# What Makes a Better Binder for a DUF1203 Domain Protein?

What is the target? It is a DUF1203 domain-containing protein, possibly one domain of a longer chain.

Target sequence: MEIQAIALPTEVAERVWKTMNSPGYGHPASNALAKGHGPCRHCLRPFRIGEEERTLFTYSPFRENGMIPLPGPVFIHTERCERFQQPSGYPVELVAYGAVLDGYDGDQRMVAQRKVADGGHEAMIVEMFEDVAVRYVMVRDLKAGCFDFRVERKVDSDG

What is the binder? It is a 65-residue minibinder with three helices, and it starts from this sequence.

Starting sequence: SEYDENSEQYKKDMEEGAKLAIKAYKRLGVPMSKKTAKKFLKAIGVTTLEAAKKYAKRVDYFNEQ

Co-folded model of the target and the binder:
């Protein structure tokens, strides 16, 4: 089976770039040179540390409040970038970074959690999806625990 | 009534929680007024001092990315 990573929507990134505010929360966004790998939640590439600017804002990965991960800081590139477009698989530029993998059911309850320190991200997510109760996986940074991106089963329309 | 939104304990918890969130977000370069921080924490369901401590700690770790 194949998986699909789903990055922060361009509509959200455009709102932040245009307004320099955190949509829905009213406090400002903040620009700085990147001190760490990020990643950018829009394009899912690591920052070139000390070379690229990142824009920090508060983002909710869920429609409803109270879910884990809670709304909190995320990064995007300050310079406009294209949304992540890899058609399947774990983001290839992020396999070197540890992750917490939170599996959720259709009622937004966490029903599985795994941690991956190195190289096994996609295989672990595929294993999590063998449990039919797992509808999607939220990926968080292993060190900071902040939201990175969502993963779903890739639906193959032709089998 | 300790977790009643009108209780003195809830008000104290939200006051202290807001201070923690303000401090953490300031380190990320994001200023917040106390009113903004209380409203934000309530909106995201972080309404006990223990939850606010955990939240602020996670925000602090973000600066290391």
């Amino acid at each position: 089976m194949e998986i699909q990573a789903i990055a922060l929507p361009t509509e959200v990134a455009e709102r932040v770039w245009k307004t320099m505010n955190s949509p829905g929360y009213g406090h400002p966004a903040s620009n700085a040179l990147a001190k760490g790998h990020g990643p950018c939640r829009h394009c899912l590439r690591p920052f070139r540390i000390g070379e690229e600017e990142r824009t920090l804002f508060t983002y909710s990965p869920f429609r409803e409040n109270g879910m884990i991960p809670l709304p909190g800081p995320v990064f995007i590139h300050t310079e406009r970038c294209e949304r992540f477009q890899q058609p399947s698989g774990y983001p290839v530029e992020l396999v070197a970074y540890g992750a917490v993998l939170d599996g959720y059911d259709g009622d937004q309850r966490m029903v599985a959690q795994r941690k991956v320190a190195d190289g096994g991200h996609e295989a672990m997510i595929v294993e999590m999806f063998e449990d039919v109760a797992v509808r999607y996986v939220m990926v968080r940074d292993l060190k900071a625990g902040c939201f990175d991106f969502r993963v779903e089963r890739k639906v193959d329309s032709d089998g | 009534s300790e977790y009643d939104e009108n209780s003195e304990q809830y008000k104290k918890d939200m006051e202290e929680g807001a201070k923690l969130a303000i401090k953490a977000y300031k380190r990320l370069g994001v200023p917040m007024s106390k009113k903004t921080a209380k409203k934000f924490l309530k909106a995201i369901g972080v309404t006990t001092l223990e939850a606010a401590k955990k939240y602020a700690k996670r925000v602090d770790y973000f600066n290391e990315q």

What does the site look like? Strands supply an apolar patch that includes the target's L56, P73 and F75. Around it lie loops with Y25, H27 and P28, a proline-rich stretch at P69 to P71, and a glycine-rich stretch from K35 to R41. Acidic D141 and D148 sit nearby.

How are the steps judged? Each step makes one or two replacements in the parent sequence, the best design so far, and a superior variant becomes the new parent. No laboratory binding data enter this account: every structure and every effect described is a computer prediction.

## 1. L28V

What happens when L28, at the end of helix 1, becomes the slightly smaller valine?

Result: Predicted binding is essentially unchanged, so the parent sequence stays. L28 packs against the target's L56 and P73. V28 keeps L56, loses P73 and gains a backbone hydrogen bond to S30, while the binder's N63 now bonds to R54. The gains may offset the lost apolar contact.

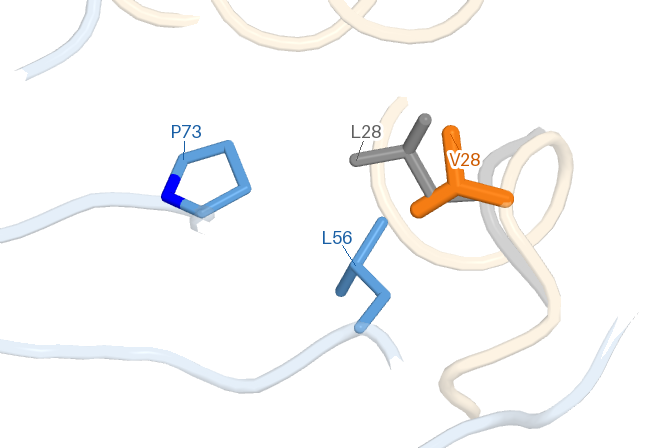
L28V in close-up, with the old side chain gray, the new one orange and the target's L56 and P73 blue. Throughout, dashed lines are the polar contacts of just the one model drawn; the discussion ignores those that don't recur across predictions.

## 2. I44L and V59Q

I44 sits on helix 2 and V59 on helix 3. What if they become leucine and glutamine together?

Result: The pair scores far below the parent sequence, which is kept. I44 packs on the target's P71, and V59 only grazes P73. The variant has no reliably predicted placement, so its new contacts cannot be read. Polar glutamine may suit the surface near P73 poorly, but the two replacements are not separated.

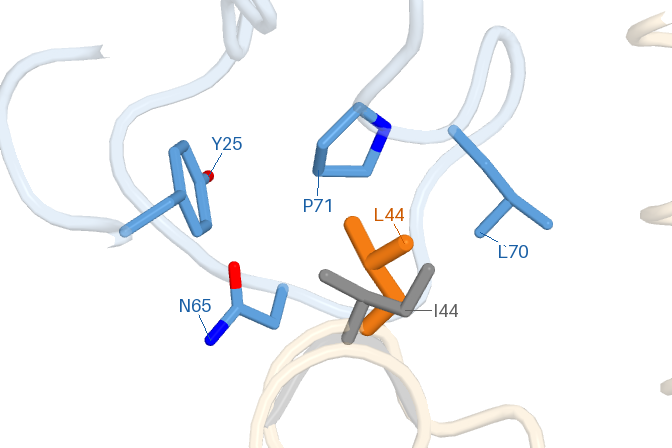
I44L laid onto the earlier design's pose, with the target's Y25, N65, L70 and P71.

## 3. I44F and Q65T

How does the design respond to phenylalanine at position 44 on helix 2, along with threonine in place of Q65 at the chain's end?

Result: Together they are predicted to impair binding severely, and the parent sequence stays. I44 packs on P71. Q65 does more: it pairs backbone to backbone with G36, packs on F75 and A144, and hydrogen-bonds to D141. Threonine is shorter and may not reach as far, though the model offers no trustworthy pose to confirm this, and either replacement could be to blame.

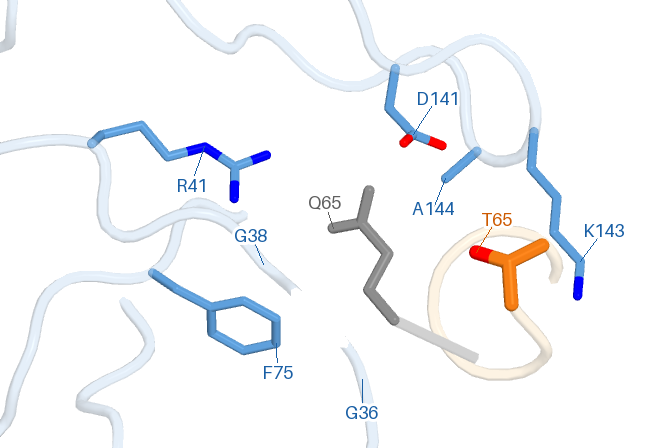
Q65T laid onto the earlier design's pose, with the target's G36, G38, R41, F75, D141, K143 and A144.

## 4. A43K and N63A

What if A43 on helix 2 gains a long, charged side chain while N63 on helix 3 is trimmed to alanine?

Result: The double variant is superior by the score and becomes the new parent sequence. A43 offers the target only a backbone hydrogen bond to N65. K43 keeps that bond and also packs on the target's Y25, probably because its longer side chain reaches that far. N63 had only a faint contact with K35, and A63 has no steady one. The improvement belongs to the pair.

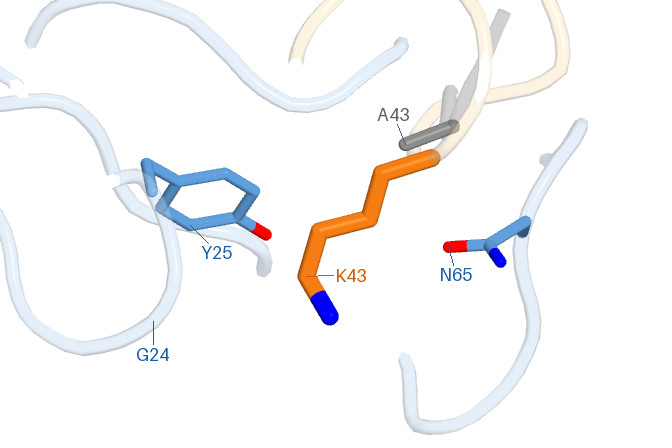
A43K in close-up, with the target's G24, Y25 and N65.

## 5. M32A and Q65N

M32 lies in the loop between helices 1 and 2, and Q65 ends the chain. What do the shorter alanine and asparagine do there?

Result: Predicted binding is sharply reduced, so the parent sequence stands. M32 packs on H27 and Q65 on F75. Both new side chains are shorter, which may cost reach, but the variant's pose is too uncertain to show which contacts survive or which replacement matters more.

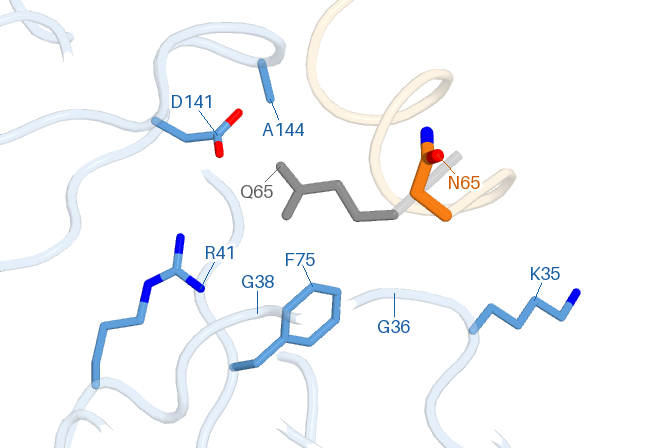
Q65N in close-up, with the target's K35, G36, G38, R41, F75, D141 and A144.

## 6. K43N and G45H

Can asparagine replace K43 on helix 2 while histidine replaces G45 in the loop just after it?

Result: The variant scores below the parent sequence and is dropped. N43 retains the backbone hydrogen bond to N65 but loses the packing on the target's Y25. H45 turns a faint touch on N65 into packing on N65 and G66. The added contact evidently does not make up the difference; the shorter side chain at position 43 is one possible reason.

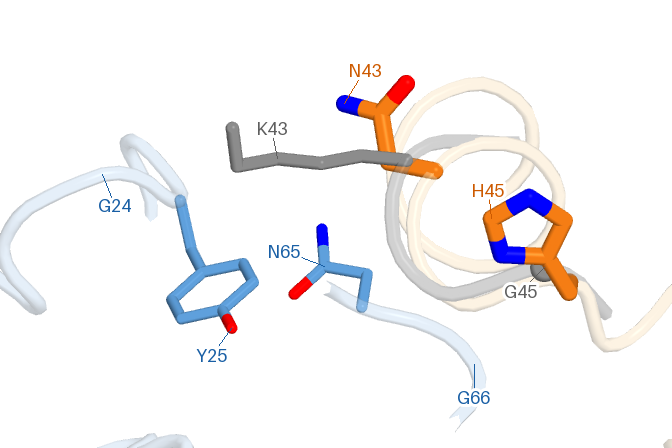
K43N and G45H in close-up, with the target's G24, Y25, N65 and G66.

## 7. V30A and M32E

Both residues sit in the loop between helices 1 and 2. What follows when V30 shrinks to alanine and M32 becomes glutamate?

Result: The pair is far inferior by the score, and the parent sequence is retained. V30 packs on H27 and P28, and M32 packs on H27. The replacements remove apolar bulk and add a negative charge, a plausible loss at this surface. No dependable pose emerges, so their shares remain unknown.

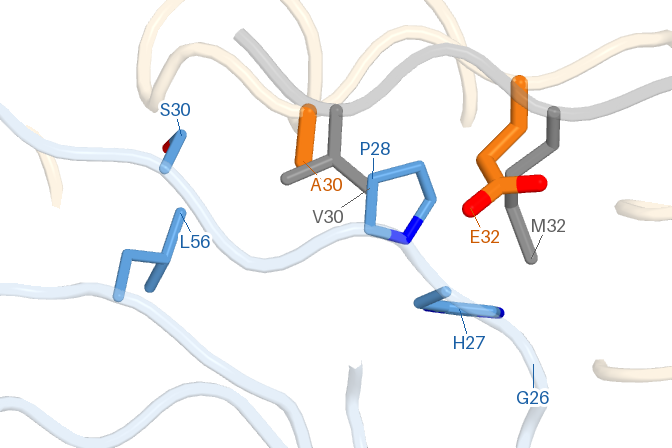
V30A and M32E in close-up, with the target's G26, H27, P28, S30 and L56.

## 8. V30A and K43T

What if V30A is paired instead with threonine at position 43 on helix 2?

Result: This combination is predicted to impair binding, and the parent sequence remains. A30 makes only slight contact with H27, P28, S30 and L56, where V30 packed on H27 and P28. T43 still packs on the target's Y25 but loses the backbone bond to N65. The binder's own Y25 gains packing on H27, while its Y55 loses L70. Less apolar bulk at position 30 may contribute, but the step does not isolate it.

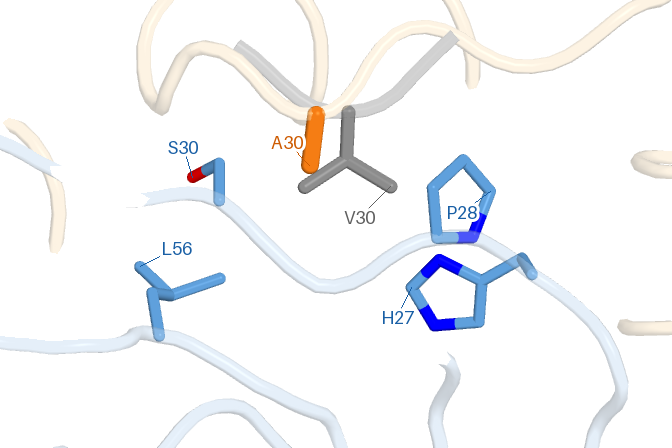
V30A in close-up, with the target's H27, P28, S30 and L56.

## 9. L28R and F40Y

L28 ends helix 1 and F40 lies on helix 2. How do arginine and tyrosine fare in their places?

Result: Predicted binding falls a long way, and the parent sequence is unchanged. L28 packs on L56 and P73, with a backbone bond to S30; F40 packs on Y25, H27 and T58 of the target. Arginine's charge may sit badly against the apolar pair, but the pose is unreliable and the effects are not separated.

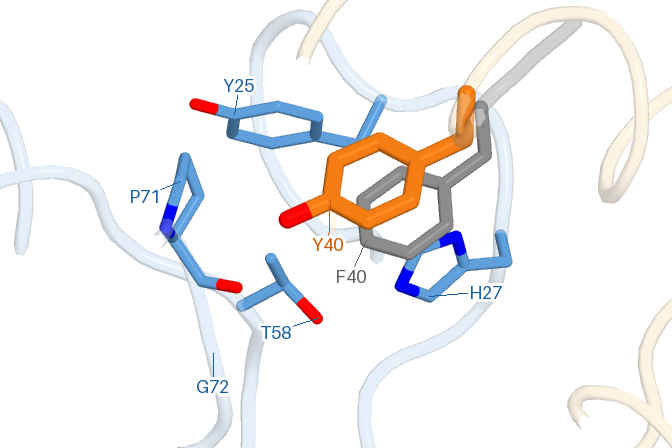
F40Y laid onto the earlier design's pose, with the target's Y25, H27, T58, P71 and G72.

## 10. E64Q

Does it matter if E64, near the end of helix 3, loses its negative charge to become glutamine?

Result: The score barely moves, and the parent sequence is kept. Neither side chain makes a steady contact with the target, which fits the lack of effect.

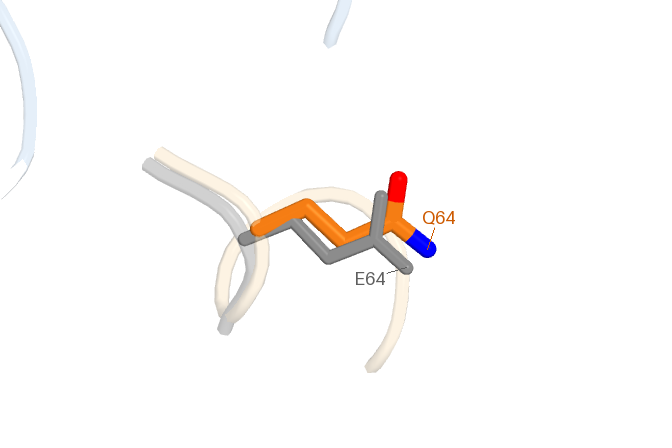
E64Q in close-up, with no target residue near enough to be drawn.

## 11. Y3T and T47V

What about two loop positions, Y3 near the start of the chain and T47 after helix 2?

Result: The variant ranks level with the parent sequence, which stays. None of the old or new side chains steadily touches the target. The backbone bond from K43 to N65 disappears from the model, with no clear cost in the score.

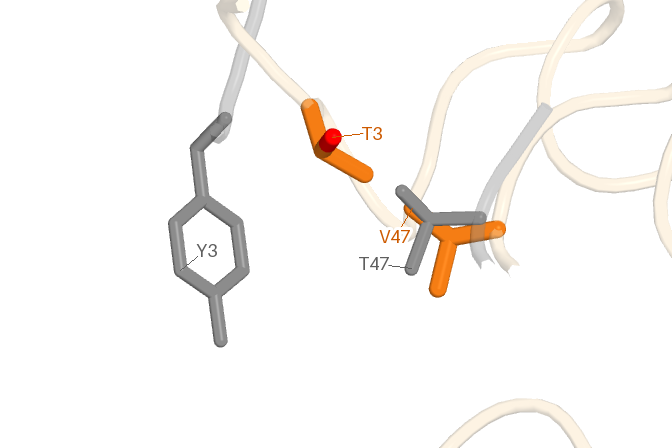
Y3T and T47V, with the old binder laid onto the new pose and no target residue near enough to be drawn.

## 12. A21V and Y61A

A21 is on helix 1 and Y61 on helix 3. What if the first grows to valine and the second shrinks to alanine?

Result: Binding is predicted to improve, and the pair enters the parent sequence. Position 21 has no steady target contact before or after. Y61 has none either, whereas A61 packs on A144. Q65 also gains packing on G38 and hydrogen bonds to R41 and to the backbone of G38. Removing the bulky tyrosine may allow a closer fit, though the step does not credit either replacement alone.

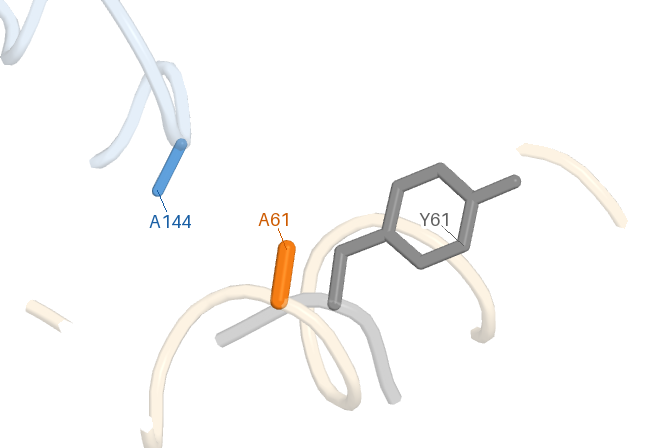
Y61A in close-up, with the target's A144.

## 13. L28I and K43S

How does the design take isoleucine at the end of helix 1 together with serine on helix 2?

Result: Predicted binding is about the same, so the parent sequence holds. I28 keeps L56 but loses P73 and the backbone bond to S30. S43 keeps only the backbone bond to N65, giving up Y25 and the bond to the backbone of G24. Elsewhere, F62 trades L56, V74 and F75 for G72 and A144, and E64 forms a salt bridge with K35. These gains may balance the losses.

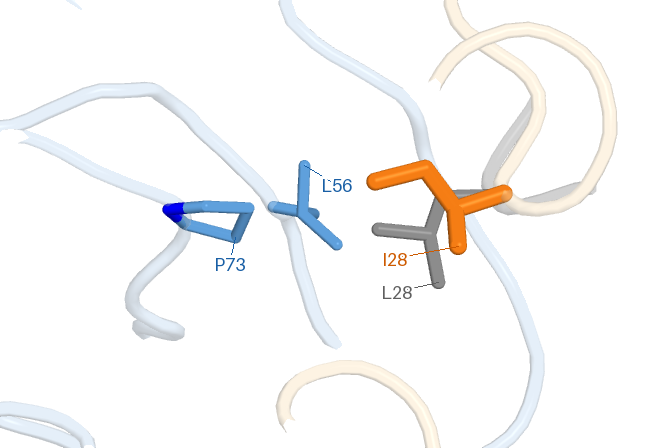
L28I in close-up, with the target's L56 and P73.

## 14. K43R

Can arginine, also long and positively charged, stand in for K43?

Result: Yes, with no meaningful change in score; the parent sequence keeps its lysine. Both side chains pack on the target's Y25 and hydrogen-bond to the backbone of G24, and both residues keep the backbone bond to N65. Similar length and charge probably explain the tie.

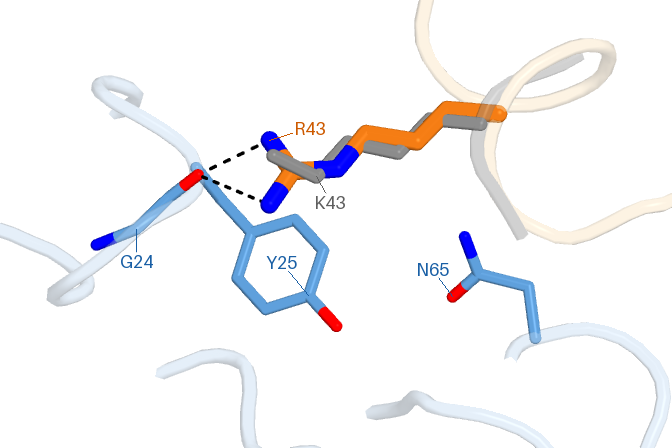
K43R in close-up, with the target's G24, Y25 and N65.

## 15. V46Y and F62Y

V46 lies in the loop after helix 2 and F62 on helix 3. What does tyrosine do at both?

Result: The variant is far inferior by the score and is not carried forward. V46 only brushes L70, but F62 packs on L56, P73, V74, F75 and C146. Tyrosine brings a polar hydroxyl to that largely apolar surface, a possible penalty. With no confident placement and two replacements, the cause stays open.

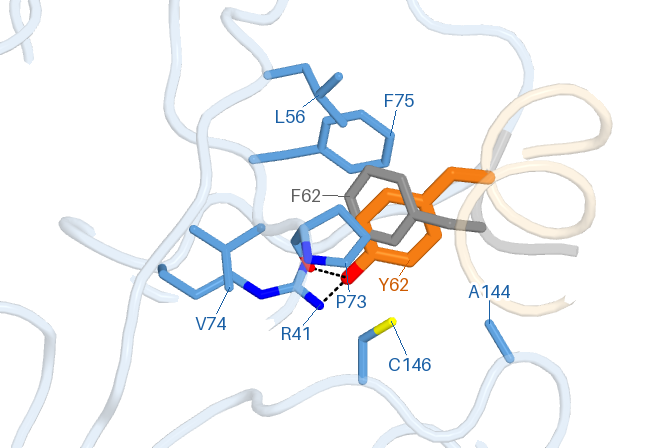
F62Y in close-up, with the target's R41, L56, P73, V74, F75, A144 and C146.

## 16. R58S

What if R58 on helix 3 is cut back to a small serine?

Result: This single replacement scores above the parent sequence and joins it. R58 packs on A144, while S58 has no steady contact. F62 shifts, leaving L56, V74 and F75 for G72, A144 and G145. Removing a large charged side chain may make room for this rearrangement.

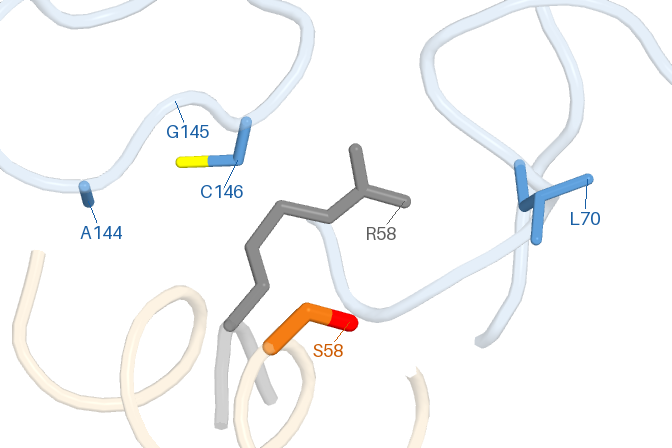
R58S in close-up, with the target's L70, A144, G145 and C146.

## 17. T36L and I44Y

Both positions are on helix 2. How do leucine at 36 and tyrosine at 44 perform?

Result: They are predicted to impair binding strongly, leaving the parent sequence as it was. T36 only skims the target's Y25 and H27, while I44 packs on P71. Tyrosine's larger, more polar side chain may not suit the place isoleucine fills, but the uncertain pose cannot settle which replacement does the harm.

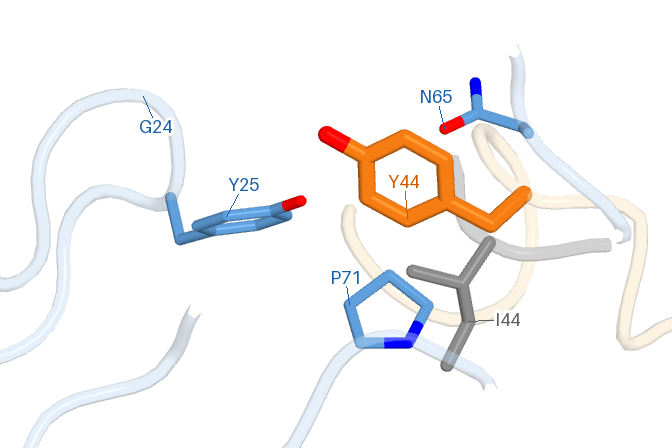
I44Y laid onto the earlier design's pose, with the target's G24, Y25, N65 and P71.

## 18. L28H and F40L

What if L28 becomes histidine while F40 on helix 2 becomes leucine?

Result: The pair is superior by the score and is adopted. H28 keeps the backbone bond to S30 but gives up packing on L56 and P73. L40 still packs on the target's Y25 and H27, without T58. New contacts include a backbone bond from G29 to S30, F62 packing on P69, and a bond from Q65 to D141. These may outweigh the losses, but neither replacement can be credited alone.

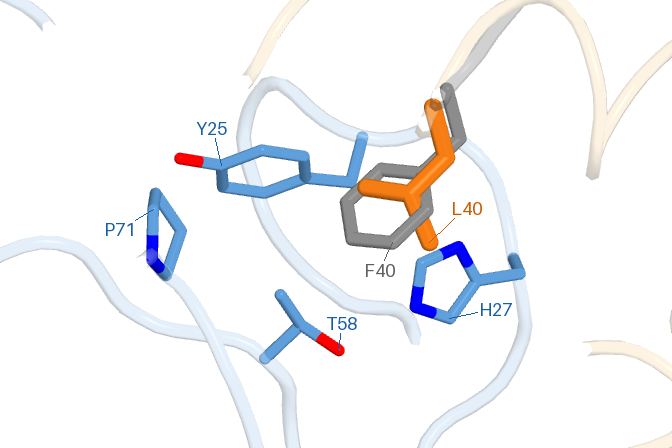
F40L in close-up, with the target's Y25, H27, T58 and P71.

## Which design is best overall?

It is the parent sequence after L28H and F40L, which also carries A21V, A43K, R58S, Y61A and N63A. By the score it is far superior to the starting design, and its interface is predicted with confidence.

Final sequence: SEYDENSEQYKKDMEEGAKLVIKAYKRHGVPMSKKTAKKLLKKIGVTTLEAAKKYAKSVDAFAEQ

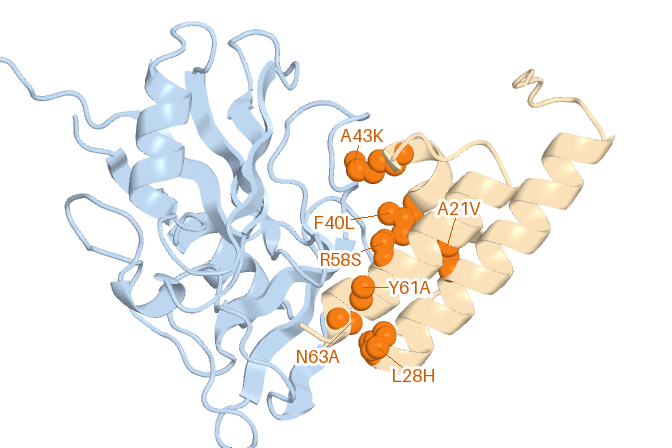
The whole final complex, with the target pale blue, the binder pale orange and the side chains that differ from the start shown as orange spheres.

## What does this target want from a binder?

Where should apolar side chains go? The predictions favor keeping V30 and M32 against H27 and P28, I44 against P71, and F62 across the patch from P69 to C146. Every replacement tried at these positions lowers the score, though always alongside another. At position 40, leucine does well beside H28, while tyrosine fails beside R28.

Where do polar groups help? Q65 is favored at the chain's end, where it meets G38, R41, D141 and D148; shorter threonine and asparagine both appear in much weaker pairs. At position 43 a long, positive side chain is favored, and lysine and arginine tie. Smaller residues there give mixed results, always in pairs.

What is flexible? Position 28 accepts valine alone, and isoleucine or histidine in pairs, so its side-chain packing seems less critical than its neighbors' contacts.

What should be avoided? The predictions disfavor bulk at position 58, where serine alone beats arginine, and perhaps at 61. They also caution against counting contacts: H45 gains some in a weaker design, while H28 loses some in a stronger one.